# Designing a minibinder for a Streptomyces acyl carrier protein

Target, acyl carrier protein from Streptomyces: MTNTTMTLDDLHRILAVCGGASESWPAGEDVHDRPFEELGYDSLALLEAAVRIENEFGVQVPDEVIPQLTSPRDVLDLVNGPTAKTV

Starting binder: SEADKDRRVRELAAEARIDLAPMLAELAALERRGGGEAERLIREVQAMINPFLAETRRRIKAILNEPN

Predicted complex (target, then binder):
Amino acid sequence: MTNTTMTLDDLHRILAVCGGASESWPAGEDVHDRPFEELGYDSLALLEAAVRIENEFGVQVPDEVIPQLTSPRDVLDLVNGPTAKTV
Amino acid sequence: SEADKDRRVRELAAEARIDLAPMLAELAALERRGGGEAERLIREVQAMINPFLAETRRRIKAILNEPN
């Protein structure tokens, strides 16, 4: 199975299922570094998203890492970044 | 079904938010006060929140991993 790259659209879709986002993210704005709190997501939305991301992309998201995921870039780097297994 | 799982997780998360709200309100009030005793109380409240969040995640995983 090819490693699927997680995109910002994938993250947006997953967070929409988690019931946190009532609005589409601003079109044309780069939200990669915007804190999730400013996008309307709390810790519980991120907990649920992490479970769904693990299931969909086959990665592990340890409990201790979740508080460090403050923006979409942090999540995308976790899933797509230098895979832990290459270290 | 997958729709039933999604709804059950949403309801669990909504209930967890209700349970967390007073703890988060206490944290916010303590952070506004400041001082050494407030910093200690903040750590104590966070120490109660962390296991609650870990348990909530475990329950979400259990629902999503159920066979249909």
């Amino acid at each position: 199975m090819t490693n699927t790259t997680m995109t910002l659209d994938d993250l947006h879709r997953i967070l929409a299922v988690c019931g946190g986002a009532s609005e589409s993210w601003p079109a044309g704005e780069d939200v990669h570094d915007r804190p999730f709190e400013e996008l309307g997501y709390d810790s519980l939305a991120l907990l649920e998203a992490a479970v769904r991301i693990e299931n969909e992309f086959g990665v592990q998201v340890p409990d201790e890492v979740i508080p460090q995921l403050t923006s979409p870039r942090d999540v995308l780097d976790l899933v797509n970044g230098p895979t832990a297994k290459t270290v | 079904s997958e729709a039933d799982k999604d709804r059950r997780v949403r309801e669990l998360a909504a209930e967890a938010r209700i349970d967390l709200a007073p703890m988060l309100a206490e944290l916010a009030a303590l952070e506004r006060r400041g001082g050494g005793e407030a910093e200690r109380l903040i750590r104590e409240v966070q120490a109660m929140i962390n296991p609650f969040l870990a348990e909530t995640r475990r329950r979400i995983k259990a629902i999503l991993n159920e066979p249909n």

Every structure and outcome here is a model's prediction, untested by experiment.

## Charged contacts on both helices

Trial 1. True or false: Asp6Asn and Arg17Gln, on binder helix 1, strengthen predicted binding.

Prediction: False; binding gets weaker, and the variant cannot be placed reliably. Asp6 forms a salt bridge with target Arg52, while Arg17 forms one with target Asp42 and rests on Leu44. Neutral amides cannot reproduce those charge pairs, a plausible cause.

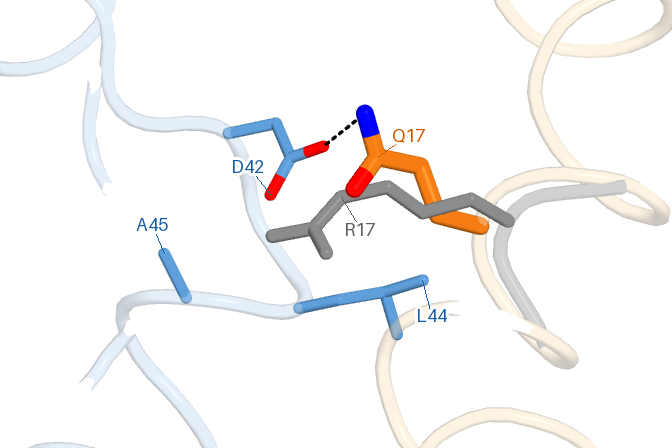
Arg17Gln near target Asp42, Leu44 and Ala45, with the old side chain gray, the new one orange and target residues blue. Dashes in these pictures mark polar contacts in a single prediction; a bond that most other predictions lack is treated as absent in the text.

Trial 2. Gain, loss or no change from Arg17Ala (helix 1) with Arg57Tyr (helix 2)?

Prediction: Gain, and both carry forward. Ala17 gives up the bridge to target Asp42. Tyr57 trades arginine's bridges to target Glu54 and Asp63 for a hydrogen bond to Glu54, and keeps the bond to Val61's backbone. Its ring adds target Ala50, Val51 and Val61 to the existing packing against Leu47, Asp63 and Ile66. Filling this largely nonpolar patch may help, though neither change is isolated.

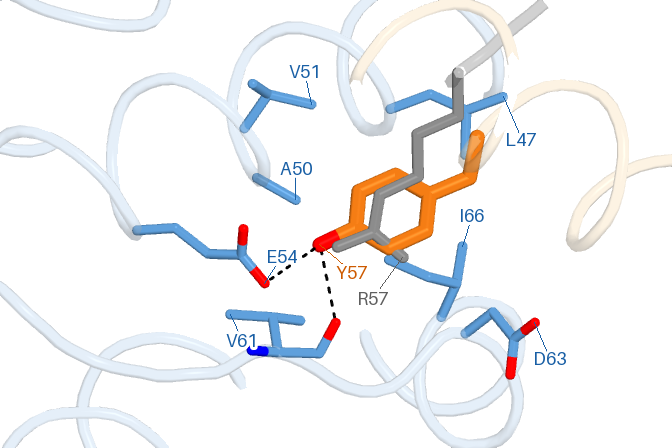
Arg57Tyr among target Leu47, Ala50, Val51, Glu54, Val61, Asp63 and Ile66.

Trial 3. Is the variant with Ala17Arg (helix 1) and Arg58Ile (helix 2) a worse binder than the running best?

Prediction: Yes, it is worse. Arg17 regains target Asp42, but Ile58 loses arginine's salt bridge to target Asp63, and packing loosens at binder Asn50, Tyr57 and Ile60. The helix 2 losses may outweigh the recovered bridge.

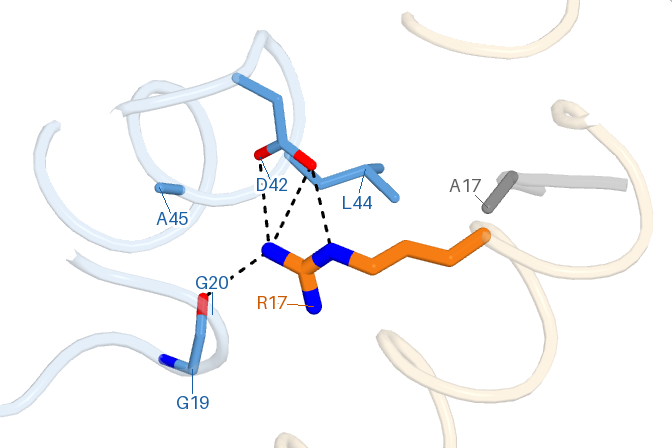
Ala17Arg near target Gly19, Gly20, Asp42, Leu44 and Ala45.

Trial 4. Summarise the binding consequence of Ala54Glu with Arg58Leu, both on helix 2.

Prediction: Greatly reduced binding, with no dependable arrangement. Binder Ala54 lies against target Asp63, which Arg58 bridges. Adding a negative charge while removing a positive one probably repels that aspartate.

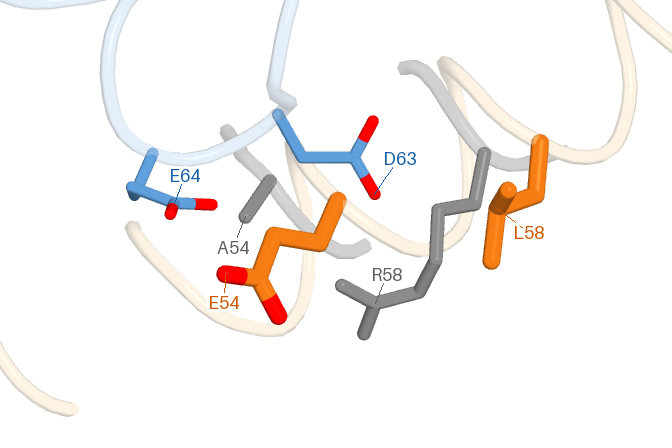
Ala54Glu and Arg58Leu near target Asp63 and Glu64.

## In and around the Leu47 patch

Trial 5. True or false: Pro51Ala and Thr56Gln, on helix 2, strengthen predicted binding.

Prediction: True, binding improves, and both are kept. The contacts do not explain it: binder position 51 makes no lasting contact, and Gln56 only grazes target Leu47, against which threonine packs. Replacing proline might steady the helix.

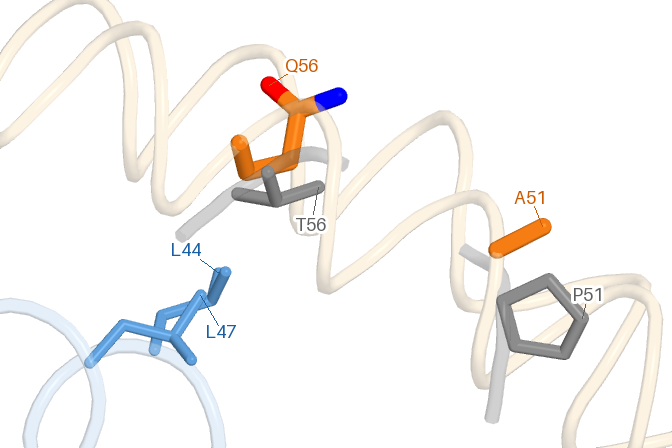
Thr56Gln and Pro51Ala, with target Leu44 and Leu47.

Trial 6. Gain, loss or no change from Leu24Glu on helix 1?

Prediction: No change, so it is set aside. Neither side chain engages the target steadily. Binder Arg10 comes near the like-charged target Arg52, without evident cost.

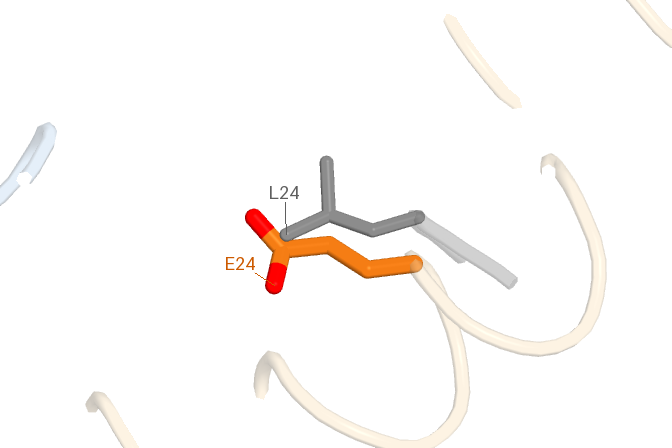
Leu24Glu, with no target residue close enough to draw.

Trial 7. Is the variant with Asn50Ser, Leu53Phe and Tyr57Phe, all on helix 2, a worse binder than the running best?

Prediction: Yes, far worse. Phe57 keeps the ring's packing but, lacking a hydroxyl, loses the hydrogen bonds to target Glu54 and Val61. Phe53 shifts from target Leu47 to Leu44, and Ser50 loses a faint touch on target Pro67. The missing bonds and displaced packing could both contribute.

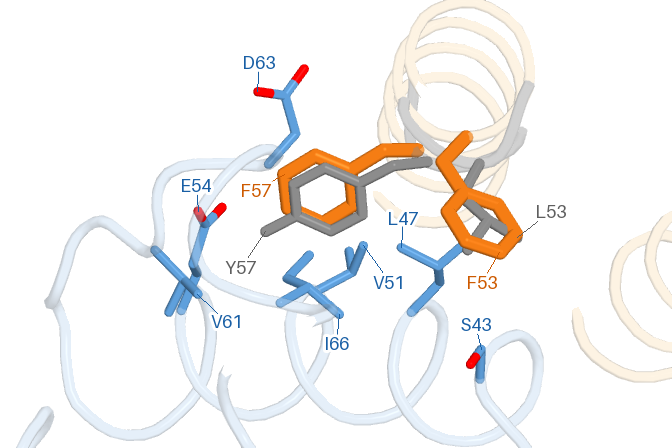
Tyr57Phe and Leu53Phe near target Ser43, Leu47, Val51, Glu54, Val61, Asp63 and Ile66.

Trial 8. Summarise the binding consequence of Ala17Ser (helix 1) with Leu53Val and Lys61Gly (helix 2).

Prediction: Sharply reduced binding, with the pose uncertain. Ala17 has little contact to lose, but valine may fall short of target Ser43 and Leu47, which Leu53 reaches. Glycine removes Lys61's bridge to target Glu54 and packing against Val51, and may loosen the helix.

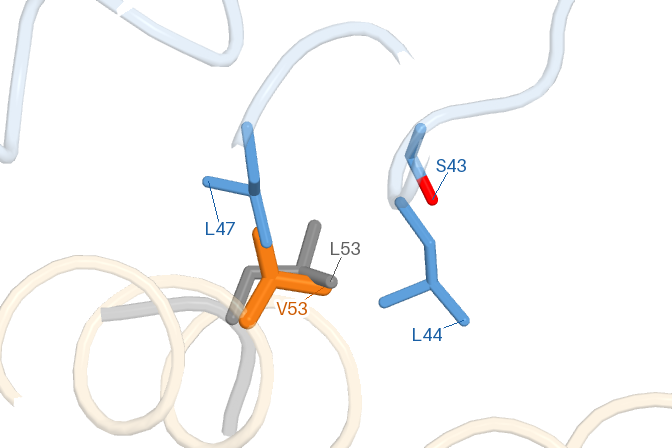
Leu53Val near target Ser43, Leu44 and Leu47.

Trial 9. True or false: Ala13Leu and Asp19Thr (helix 1) with Tyr57Arg (helix 2) strengthen predicted binding.

Prediction: False; binding is essentially unchanged, and none is kept. Leu13 extends alanine's contact with target Leu44 to Glu48, while binder position 19 stays uninvolved. Arg57 loses target Ala50 but bridges Glu54 and Asp63 and retains the Val61 backbone bond. Arginine appears workable here, though Leu13 could mask a cost.

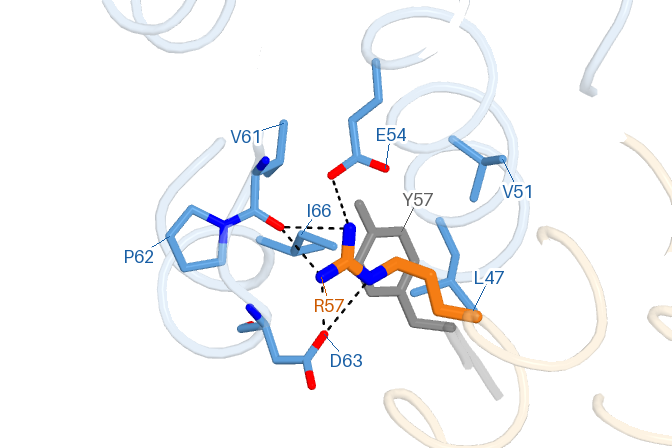
Tyr57Arg among target Leu47, Val51, Glu54, Val61, Pro62, Asp63 and Ile66.

## Helix 1 beside target Glu48

Trial 10. Gain, loss or no change from Ala13Lys on helix 1?

Prediction: Gain, and it joins the running best. Alanine reaches only target Leu44. Lysine lays its chain along Leu44 and Glu48, forms a salt bridge with Glu48 and hydrogen-bonds to the backbone of target Cys18. This lone change earns the credit, probably by matching both nonpolar surface and negative charge.

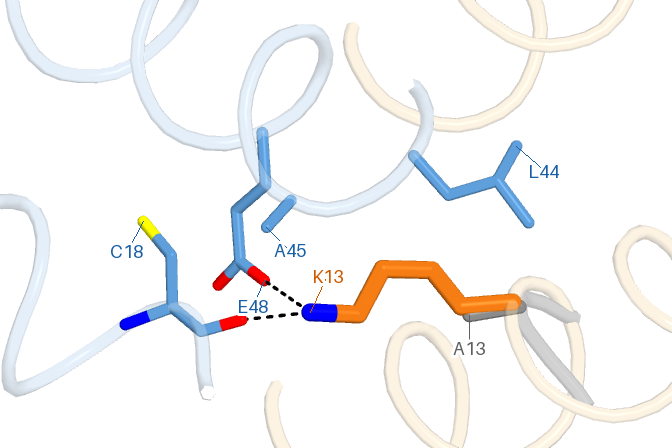
Ala13Lys near target Cys18, Leu44, Ala45 and Glu48.

Trial 11. Is the variant with Asp6Phe and Lys13Arg, both on helix 1, a worse binder than the running best?

Prediction: No, it is equivalent, and the running best stands. Arg13 preserves the polar links to target Cys18 and Glu48. Phe6 loses the bridge to target Arg52, merely brushing it and Val17, which suggests that bridge is dispensable here.

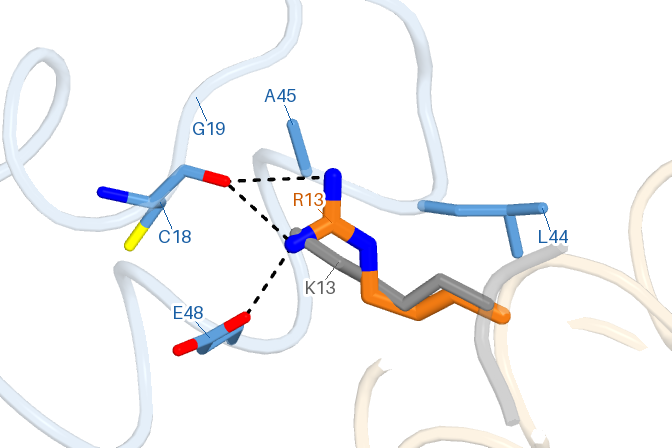
Lys13Arg near target Cys18, Gly19, Leu44, Ala45 and Glu48.

## The helices across target Leu44, Leu47 and Val51

Trial 12. Summarise the binding consequence of Asn50Phe, Leu53Ile and Ile60Lys, all on helix 2.

Prediction: Much reduced binding, without a trustworthy pose. In the running best, Asn50 meets target Pro67, while Leu53 and Ile60 both cover target Leu47. Reshaping that cover and putting a charge in it may spoil the fit.

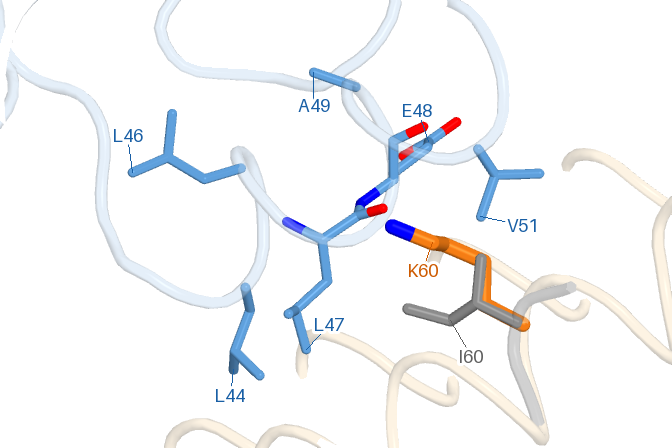
Ile60Lys, laid onto the earlier design's pose, near target Leu44, Leu46, Leu47, Glu48, Ala49 and Val51.

Trial 13. True or false: Arg58Glu and Lys61Tyr, on helix 2, strengthen predicted binding.

Prediction: False; binding gets weaker. Glu58 replaces a salt bridge to target Asp63 with a like-charge encounter. Tyr61 still rests on target Val51 but loses lysine's bridge to Glu54. This acidic edge seems to prefer positive partners.

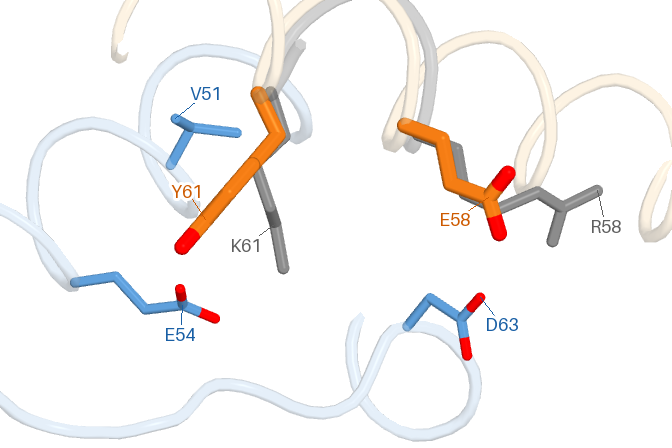
Lys61Tyr and Arg58Glu near target Val51, Glu54 and Asp63.

Trial 14. Gain, loss or no change from Ala16Phe (helix 1) with Asn65Thr (helix 2)?

Prediction: A large loss. Phe16 reaches beyond target Leu44 to Leu47, while binder Leu53 loses target Ser43 and Leu47, suggesting that the ring crowds it out. Thr65 also loses asparagine's hydrogen bond to target Asn55.

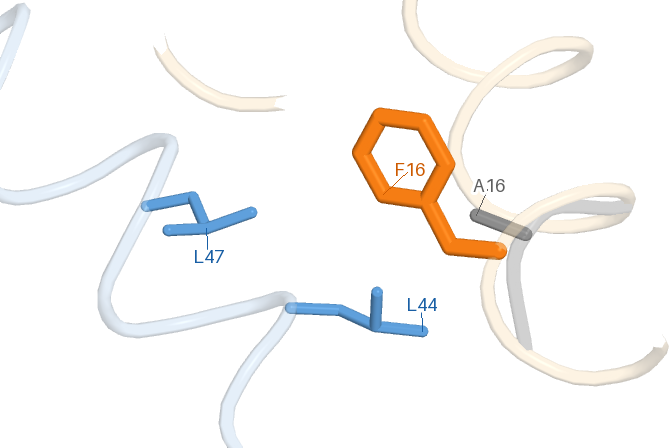
Ala16Phe near target Leu44 and Leu47.

Trial 15. Is the variant with Val9Trp (helix 1), Tyr57Asp and Asn65Lys (helix 2) a worse binder than the running best?

Prediction: Yes, much worse, and its placement is unresolved. Aspartate removes the tyrosine ring and would bring negative charge near target Glu54 and Asp63. Tryptophan may overfill Val9's place against target Glu48, and lysine may forfeit the bond to target Asn55.

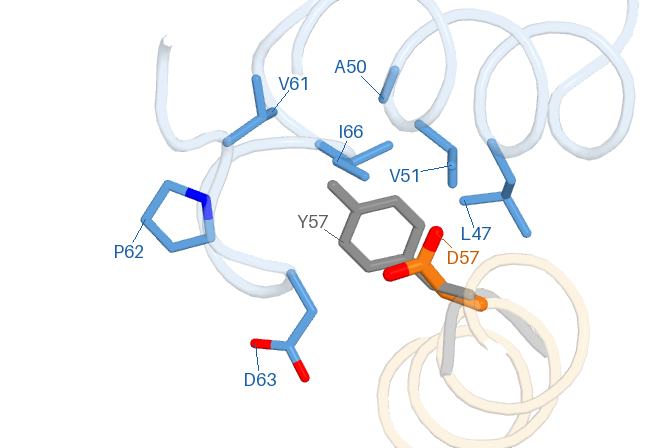
Tyr57Asp, laid onto the earlier design's pose, near target Leu47, Ala50, Val51, Val61, Pro62, Asp63 and Ile66.

Trial 16. Summarise the binding consequence of Ile60Thr with Leu64Ile, both on helix 2.

Prediction: Reduced binding. The smaller, more polar Thr60 keeps target Glu48 but loses Leu47, as does binder Leu53. Ile64 keeps target Val51 but loses Arg52. Thinner nonpolar packing is a likely cause.

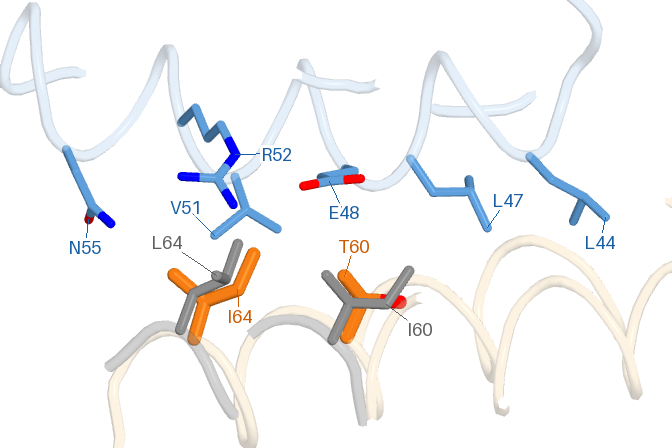
Leu64Ile and Ile60Thr near target Leu44, Leu47, Glu48, Val51, Arg52 and Asn55.

Trial 17. True or false: Ala17Arg, Leu24Glu and Leu27Lys, on helix 1, strengthen predicted binding.

Prediction: True, binding improves, and all are kept. Arg17 again bridges target Asp42 and lies against Leu44, this time with binder Arg58 unchanged, unlike in trial 3. Glu24 and Lys27, like the leucines they replace, make no steady target contact. The bridge is the most visible explanation, but is not isolated.

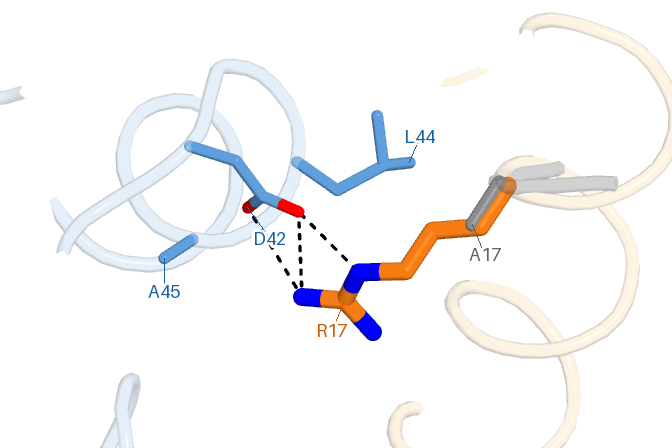
Ala17Arg near target Asp42, Leu44 and Ala45.

## What this target wants

The best design comes from trial 17. It has a confidently modelled interface and is predicted to bind far better than the start, from which it differs by Ala13Lys, Leu24Glu, Leu27Lys, Pro51Ala, Thr56Gln and Arg57Tyr.

Final binder: SEADKDRRVRELKAEARIDLAPMEAEKAALERRGGGEAERLIREVQAMINAFLAEQYRRIKAILNEPN

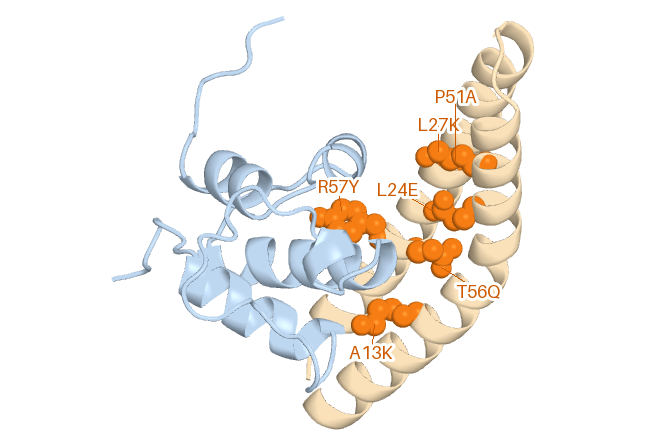
The final complex, with the target pale blue, the binder pale orange and side chains that differ from the start as orange spheres.

The predictions favor a nonpolar centre: binder Leu53, Ile60 and Leu64 over target Leu47 and Val51, with a small Ala16 against target Leu44. Binder position 57 suits a long side chain that both packs and hydrogen-bonds to target Val61's backbone, with tyrosine retained and arginine apparently workable.

Around that centre, they favor positive charges facing the target's acids: lysine or perhaps arginine at binder position 13 for Glu48, Arg17 for Asp42, and Lys61 for Glu54. Binder Arg58 also seems worth keeping, since every variant replacing it fares worse, although its bridge to target Asp63 is not among the final design's contacts. Binder Asn65 supplies a hydrogen bond to target Asn55.

They disfavor acids at binder positions 54, 57 and 58, bulk at 16, polar residues at 60 and replacements for Leu53. These warnings all come from combined changes, so they are less certain than the predicted benefit of Lys13.